Engineer: The binder covers a helix rich in arginine and the partly hydrophobic loop that follows it, on RNA polymerase subunit sigma-24 from Verrucomicrobiota.

The target sequence is MDITETTALTDLVRQAQQGREDAQRALIVAYQNRIAGFIYSITGRSDAVEDLAQIVFIKMIRALPRLDQPAQFEAWLFRMARNACIDHIRRQRWQKLFSPLDQEDHFEIPETPSSVDSEELDALRHALSKLKPADRALIALAQEGRSQQEMADATGVSVVALKARLHRAREQLRQHYEHAS

The starting minibinder, 93 residues long, is SLEKFKEFLKTLKKILLKKFKEKFGGGNEEALERFEKLVEKWMKKIYKRYKEIKEDEEDDDDDEDDEEEEEIIQEKAAKVFDDLLEKFLKKVQ

The predicted pose of the binder on its target:
Amino acid sequence: MDITETTALTDLVRQAQQGREDAQRALIVAYQNRIAGFIYSITGRSDAVEDLAQIVFIKMIRALPRLDQPAQFEAWLFRMARNACIDHIRRQRWQKLFSPLDQEDHFEIPETPSSVDSEELDALRHALSKLKPADRALIALAQEGRSQQEMADATGVSVVALKARLHRAREQLRQHYEHAS
Amino acid sequence: SLEKFKEFLKTLKKILLKKFKEKFGGGNEEALERFEKLVEKWMKKIYKRYKEIKEDEEDDDDDEDDEEEEEIIQEKAAKVFDDLLEKFLKKVQ
């Protein structure tokens, strides 16, 4: 990775912390697609992605002045996004506790893939749908390059406990993916 | 609290069956058995959903809000199953 790019992000974060709206907008533009994909991987629902992403970026702007270490921006942002997803899923499940029998939380699976890669992605999404939301969130954090310590901090557990949970989550995902393909 | 909710559902089932017998009149064991199976099917699904939610809340600290929420959930369950009873009675009468 180019160290200049890392320095550029840190400088942008400092400018946004100072209240510069162009810097805040630049951070949103830089992360909006990654945050949307992250939210979709955890929730499995495209209808919630835009609203949750908006919530995440509003919280980012309001909380950014209190971020002590600009170099920790990515880990801090994805922890915020993870928390928004978990809260959303919890609220949805409570709302559906007494709903009719044919209503369950469903991962969306695209109906009309335009390429062969779409079929492999559908199988992966199906396998992800079999995991608990907290386990999907761990896999999503790892996919975004979070360290084991960062993931442990985001979930409030020790690194040892985190490693065991992530290992089990990946093993379950692999089993579900192999069964479906 | 999983055990408390399970005991609540068992108690609610007993109450519903008693109400069924009172409103429908005794002597029709086939209708009673069908109603009981319907109630058990719903209670199994609701318990499964409740268990999944609670397992995802591993470190939920106990405070007074949890007890108040459980009372609200139990009131909702009772209302949902009372509605099921009335719909079933309409069908068999």
């Amino acid at each position: 990775m180019d160290i200049t790019e890392t320095t550029a992000l840190t400088d942008l974060v400092r400018q946004a912390q100072q209240g510069r709206e162009d810097a805040q907008r630049a951070l949103i533009v830089a992360y909006q697609n990654r945050i949307a994909g992250f939210i979709y991987s955890i929730t499995g629902r495209s209808d919630a992605v835009e609203d949750l992403a908006q919530i995440v970026f509003i919280k980012m702007i309001r909380a950014l002045p209190r971020l002590d270490q600009p170099a920790q921006f990515e880990a801090w942002l994805f922890r915020m996004a993870r928390n928004a997803c978990i809260d959303h899923i919890r609220r949805q499940r409570w709302q559906k506790l007494f709903s009719p029998l044919d209503q369950e939380d469903h991962f969306e699976i695209p109906e009309t893939p335009s390429s062969v890669d779409s079929e492999e992605l559908d199988a992966l999404r199906h396998a992800l749908s079999k995991l608990k939301p907290a386990d999907r969130a761990l896999i999503a954090l790892a996919q975004e390059g979070r360290s084991q310590q960062e993931m442990a901090d985001a979930t409030g557990v020790s690194v040892v406990a985190l490693k065991a949970r992530l290992h089990r989550a990946r093993e379950q995902l692999r089993q579900h993916y192999e069964h479906a393909s | 609290s999983l055990e408390k909710f399970k005991e609540f559902l068992k108690t609610l089932k007993k109450i519903l069956l008693k109400k069924f017998k009172e409103k429908f009149g005794g002597g029709n064991e086939e209708a009673l058995e069908r109603f009981e199976k319907l109630v058990e099917k719903w209670m199994k699904k609701i318990y499964k959903r409740y268990k999944e939610i609670k397992e995802d809340e591993e470190d939920d600290d106990d405070d007074e809000d949890d007890e108040e929420e459980e009372e609200i959930i139990q009131e909702k369950a009772a209302k949902v199953f009372d509605d099921l009873l009335e719909k079933f009675l309409k069908k068999v009468q």

How do they meet?

Analyst: The binder's second and third helices lie against target W94, L97, F98 and L101, while acidic side chains pair with target R90 and R93. Structures and binding changes alike are computed predictions, not laboratory measurements. Each design is built from, and compared with, the best so far, called the reference.

Engineer: What do E52→P, E55→Q and E57→A do in the binder's second helix?

Analyst: E52 and E55 only graze target R93 and K132, whereas E57 forms a salt bridge with target R90 and a hydrogen bond to W94. Predicted binding is weaker, and the binder has no reliable placement. Alanine cannot make those bonds and proline may distort the helix, so either could be responsible.

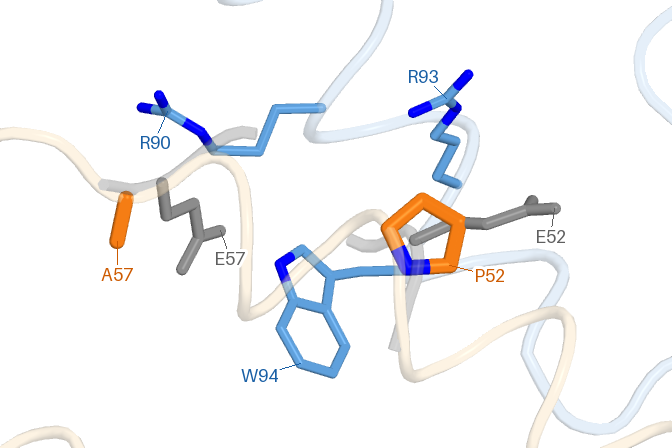
E57→A and E52→P are overlaid on the reference pose near target R90, R93 and W94, with old side chains gray, new ones orange and target residues blue. Only one of the repeated predictions is pictured each time, with dashes for its possible hydrogen bonds; the text follows the consensus of the predictions, so the two can differ.

Engineer: How about R49→W, K54→I and K76→H?

Analyst: R49 hydrogen-bonds to the target backbone at K96, L97, S99 and P100, while K54 rests on target W94 and K76 on F98. This design ranks lower. Its contacts are uncertain, but tryptophan probably cannot replace arginine as a donor of several hydrogen bonds at once.

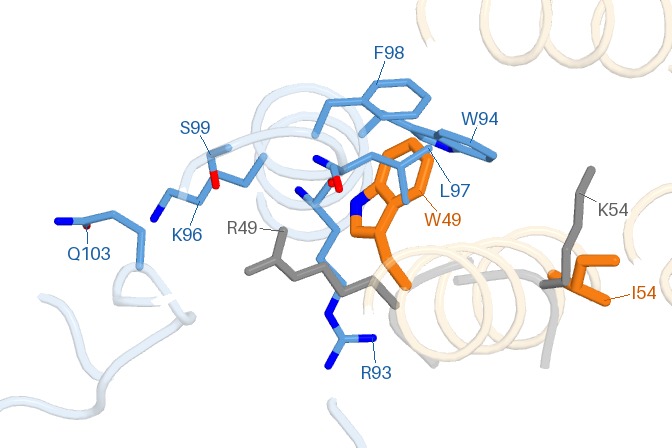
R49→W and K54→I are overlaid on the reference pose beside target W94, K96, L97 and S99.

Engineer: And I46→M, I73→L and K76→M?

Analyst: All three original residues touch target F98, with I46 also reaching target L97 and I73 reaching W94. The replacements are expected to reduce affinity. No dependable pose emerges, though the result suggests that shape matters here as well as hydrophobicity.

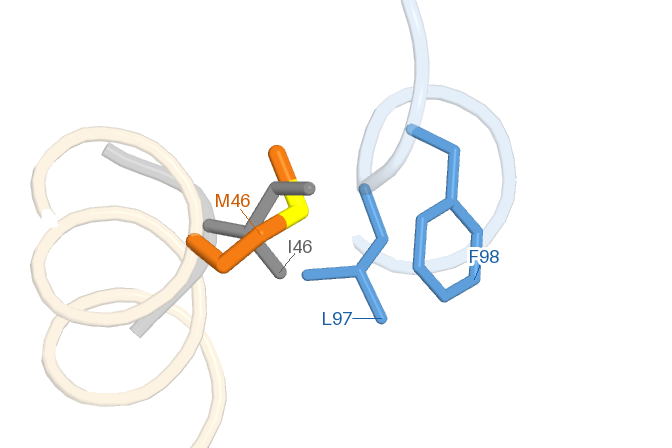
I46→M is overlaid on the reference pose with target L97 and F98.

Engineer: What happens with K76→R, V80→A and K87→R in the third helix?

Analyst: K76 and V80 lie against target F98, and K87 has no lasting partner. Predicted binding is stronger, so this becomes the reference. R76 reaches target Q95 as well as F98, A80 still touches F98, and R87 brushes target P100. Binder W42 gains packing against target F98 and hydrogen bonds to the backbone of F98 and S99. The smaller alanine may let the target loop settle closer, although its contribution is not isolated.

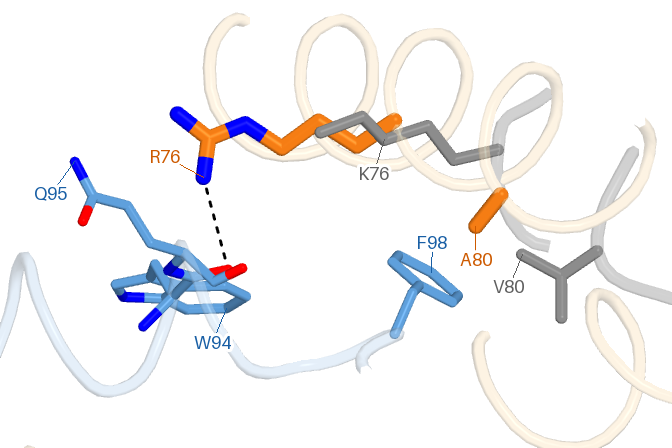
K76→R and V80→A appear with target W94, Q95 and F98.

Engineer: What about K45→L with D56→T?

Analyst: K45 lies along target L101 and pairs with E104; D56 pairs with target R93 and touches K132. The design ranks far lower, with no trustworthy pose. Neither new residue is charged, so the loss of salt bridges is a likely cause.

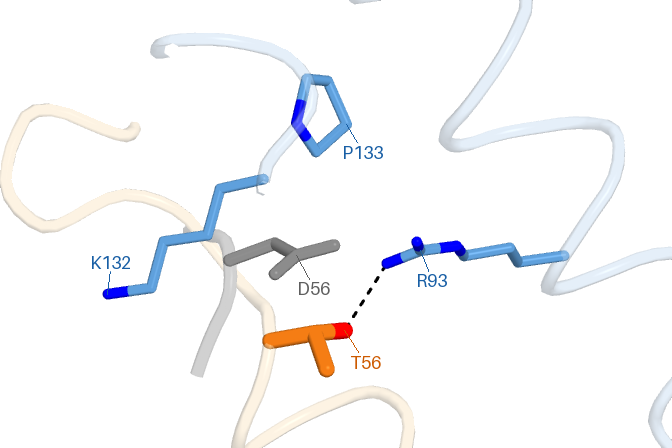
D56→T is shown beside target R93, K132 and P133.

Engineer: How do I53→E and E69→F fare?

Analyst: I53 sits against target R93 and W94, and E69 also meets W94. Predicted binding is sharply reduced. The new arrangement is unclear, but a charge in place of isoleucine may be costly against the tryptophan ring, even with arginine nearby.

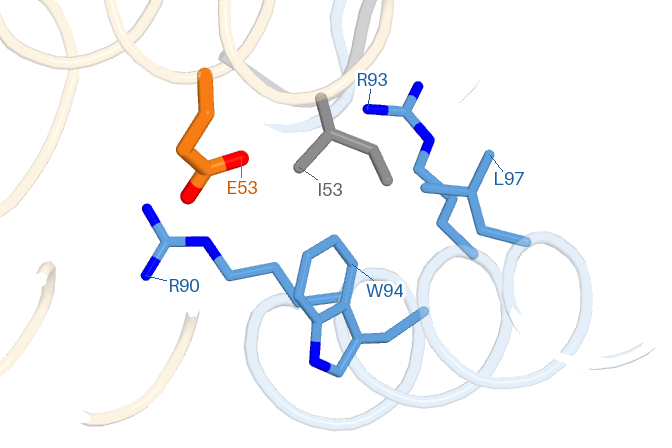
I53→E appears among target R90, R93, W94 and L97.

Engineer: And Y50→L, I53→M and A77→K?

Analyst: Y50 covers target W94 and L97, I53 meets target R93 and W94, and A77 faces target F98. Predicted binding is much weaker, and the model cannot place the binder confidently. Lysine may crowd F98, while leucine gives up a broad aromatic surface.

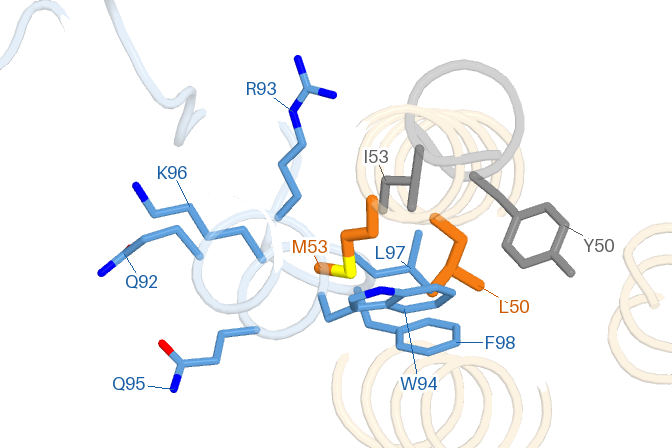
I53→M and Y50→L are overlaid on the reference pose near target R93, W94, L97 and F98.

Engineer: What comes of R49→L and D59→R?

Analyst: R49 holds the target backbone at K96, L97 and S99, and D59, in a binder loop, pairs with target R165. These replacements are expected to reduce affinity greatly. The pose is unresolved, but leucine's side chain cannot donate hydrogen bonds, and the new arginine may repel target R165.

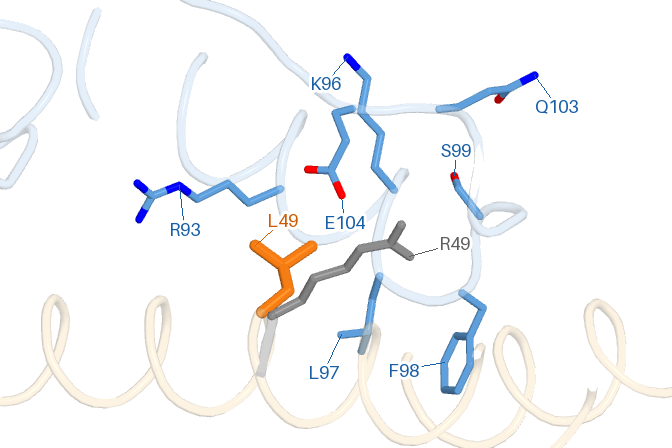
R49→L is overlaid on the reference pose alongside target K96, L97, F98 and S99.

Engineer: How about E57→F and D60→P?

Analyst: E57 bonds to target R90 and W94, and D60 forms a salt bridge with target R82. Predicted binding is improved, and both replacements carry forward. F57 nestles among target I86, I89, R90, R93 and P133, while P60 makes no persistent contact. The ring probably suits a hydrophobic patch formed partly by the arginines' carbon chains, which could outweigh the lost salt bridges. Proline might also help by stiffening the loop.

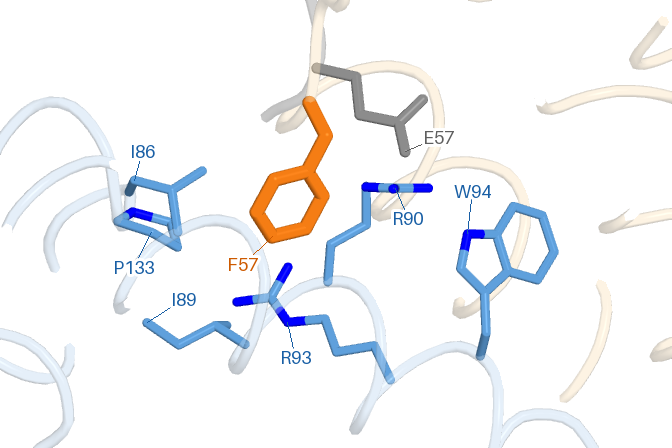
E57→F is shown with target I86, I89, R90, R93, W94 and P133.

Engineer: What do F8→Y, F57→Y and E69→D do?

Analyst: F8 skims target F98, F57 occupies that patch, and E69 pairs with target R90 while touching W94. The design ranks far lower. Y57 keeps only target R93, Y8 has no stable contact, and binder F5 and Y50 lose target F98 and L97, respectively. D69 retains its partners and adds a hydrogen bond to W94. One plausible reason is that the patch accommodates tyrosine's hydroxyl poorly.

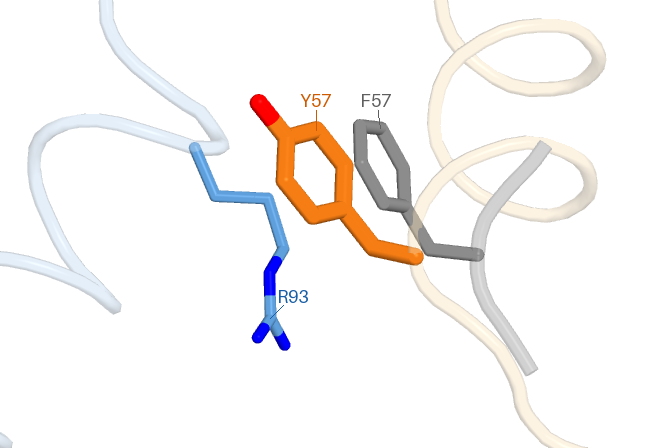
F57→Y appears beside target R93, with the old binder overlaid on the new pose.

Engineer: And F57→Y with E69→N and A80→S?

Analyst: F57 and E69 start with those same partners, and A80 touches target F98. Predicted binding is reduced. Y57 contacts only target R90, and N69 scarcely reaches W94. S80 adds a hydrogen bond to the target's F98 backbone, but binder K41, W42 and K45 all lose target L101. Tyrosine is again suspect, though both designs containing it also alter position 69.

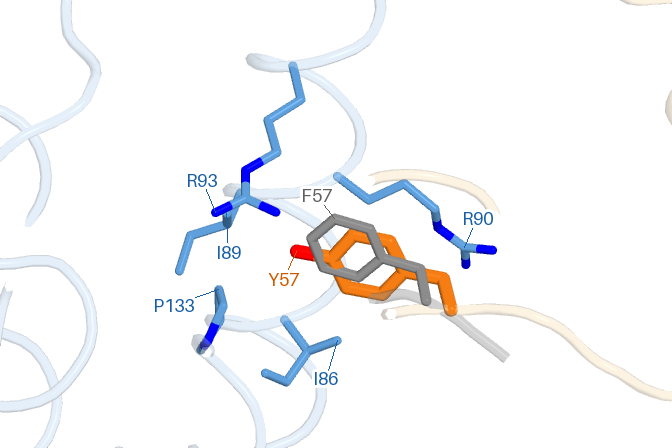
F57→Y is shown with target I86, I89, R90, R93 and P133.

Engineer: What about R49→P, D65→F and R87→E?

Analyst: R49 bonds to the target backbone, D65 pairs with target R90, and R87 lightly touches target P100 and D102. Predicted binding is far weaker, without a credible pose. Proline removes arginine's hydrogen bonds and probably disrupts the helix, while phenylalanine cannot keep the salt bridge.

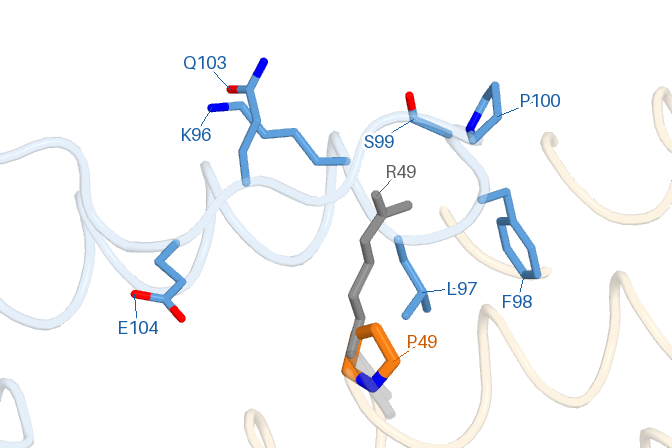
R49→P appears near target K96, L97, S99 and P100.

Engineer: How does E69→V with A77→I compare?

Analyst: E69 engages target R90 and W94, and A77 lies against target F98. This design falls far down the ranking, and its contacts cannot be assigned. Valine forfeits the charge, and isoleucine, like lysine earlier, may be too bulky at position 77.

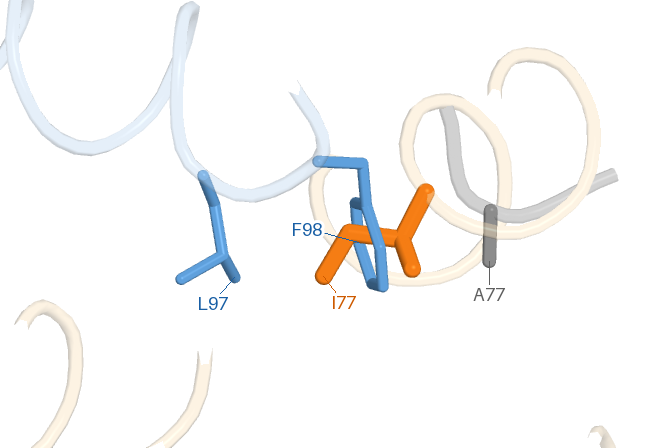
A77→I is overlaid on the reference pose by target L97 and F98.

Engineer: What happens with P60→E, L84→F and K91→R?

Analyst: None of the original residues touches the target consistently. The combination is expected to enhance affinity and becomes the reference. E60 forms a salt bridge with target R82 and rests against I86, while binder F84 and R91 still lack steady contacts. Elsewhere, binder D59 pairs with target R165, binder E68 with target R91, and binder I72 meets target Q95. An acidic loop plausibly suits this basic surface, though the other replacements could act indirectly.

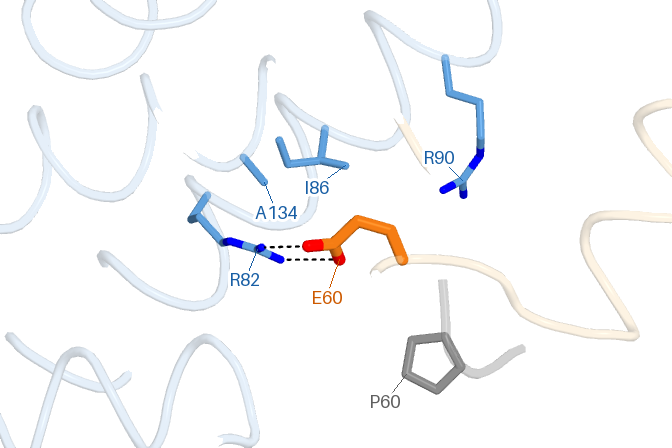
P60→E appears with target R82, I86, R90 and A134, with the old binder overlaid on the new pose.

Engineer: And W42→L, D61→M and E69→Q?

Analyst: W42 bonds to the target backbone at F98 and S99 and touches F98 and L101. D61 has no regular partner, and E69 hydrogen-bonds to target W94. Predicted binding is essentially unchanged, so the reference stays. L42 meets target P100 and L101, M61 meets target R90, and Q69 still touches W94. New packing and added hydrogen bonds from binder R49 may offset the lost bonds and the contacts that binder F5 and K41 give up.

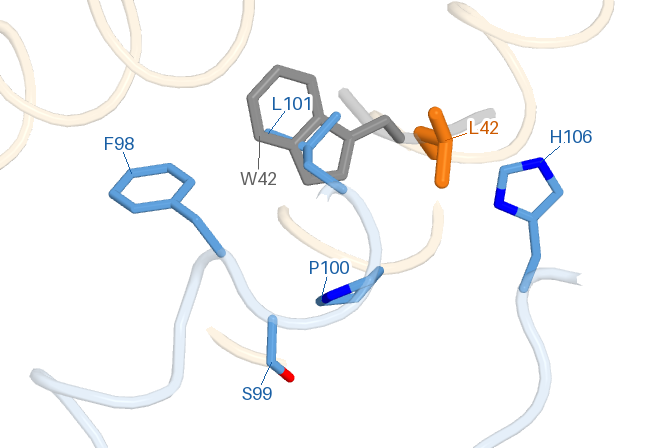
W42→L is shown beside target F98, S99, P100 and L101.

Engineer: Which design is best overall?

Analyst: The one carrying E57→F, D60→E (by way of proline), K76→R, V80→A, L84→F, K87→R and K91→R. It ranks far higher than the start, and its interface is predicted with confidence.

Its sequence is SLEKFKEFLKTLKKILLKKFKEKFGGGNEEALERFEKLVEKWMKKIYKRYKEIKEDFEDEDDDEDDEEEEEIIQERAAKAFDDFLERFLKRVQ

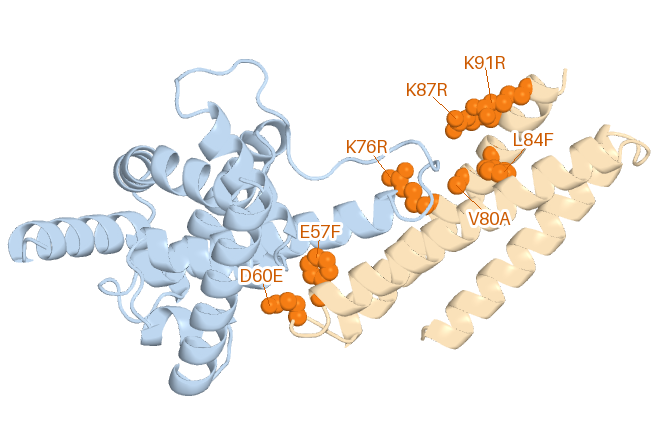
The whole final complex shows the target in pale blue and the binder in pale orange, with side chains that differ from the start as orange spheres.

Engineer: What does this target want from a binder?

Analyst: The predictions favor hydrophobic cover for target W94, L97 and F98, supplied by binder I46, Y50, I53 and I73, with small alanines at 77 and 80. They favor arginine at binder position 49 to hold the target's loop backbone, and phenylalanine at 57 for the patch around target I86, I89 and P133. Around these, binder acids at 56, 58, 59, 60, 65 and 68 meet the target's basic residues, and binder K45 pairs with target E104.

Because the replacements come in groups, each preference is an inference. The designs that rank lower argue against replacing R49, enlarging A77, putting a charge at 53 or tyrosine at 57, neutralizing 45 and 56 together, and placing proline within the binder's second helix.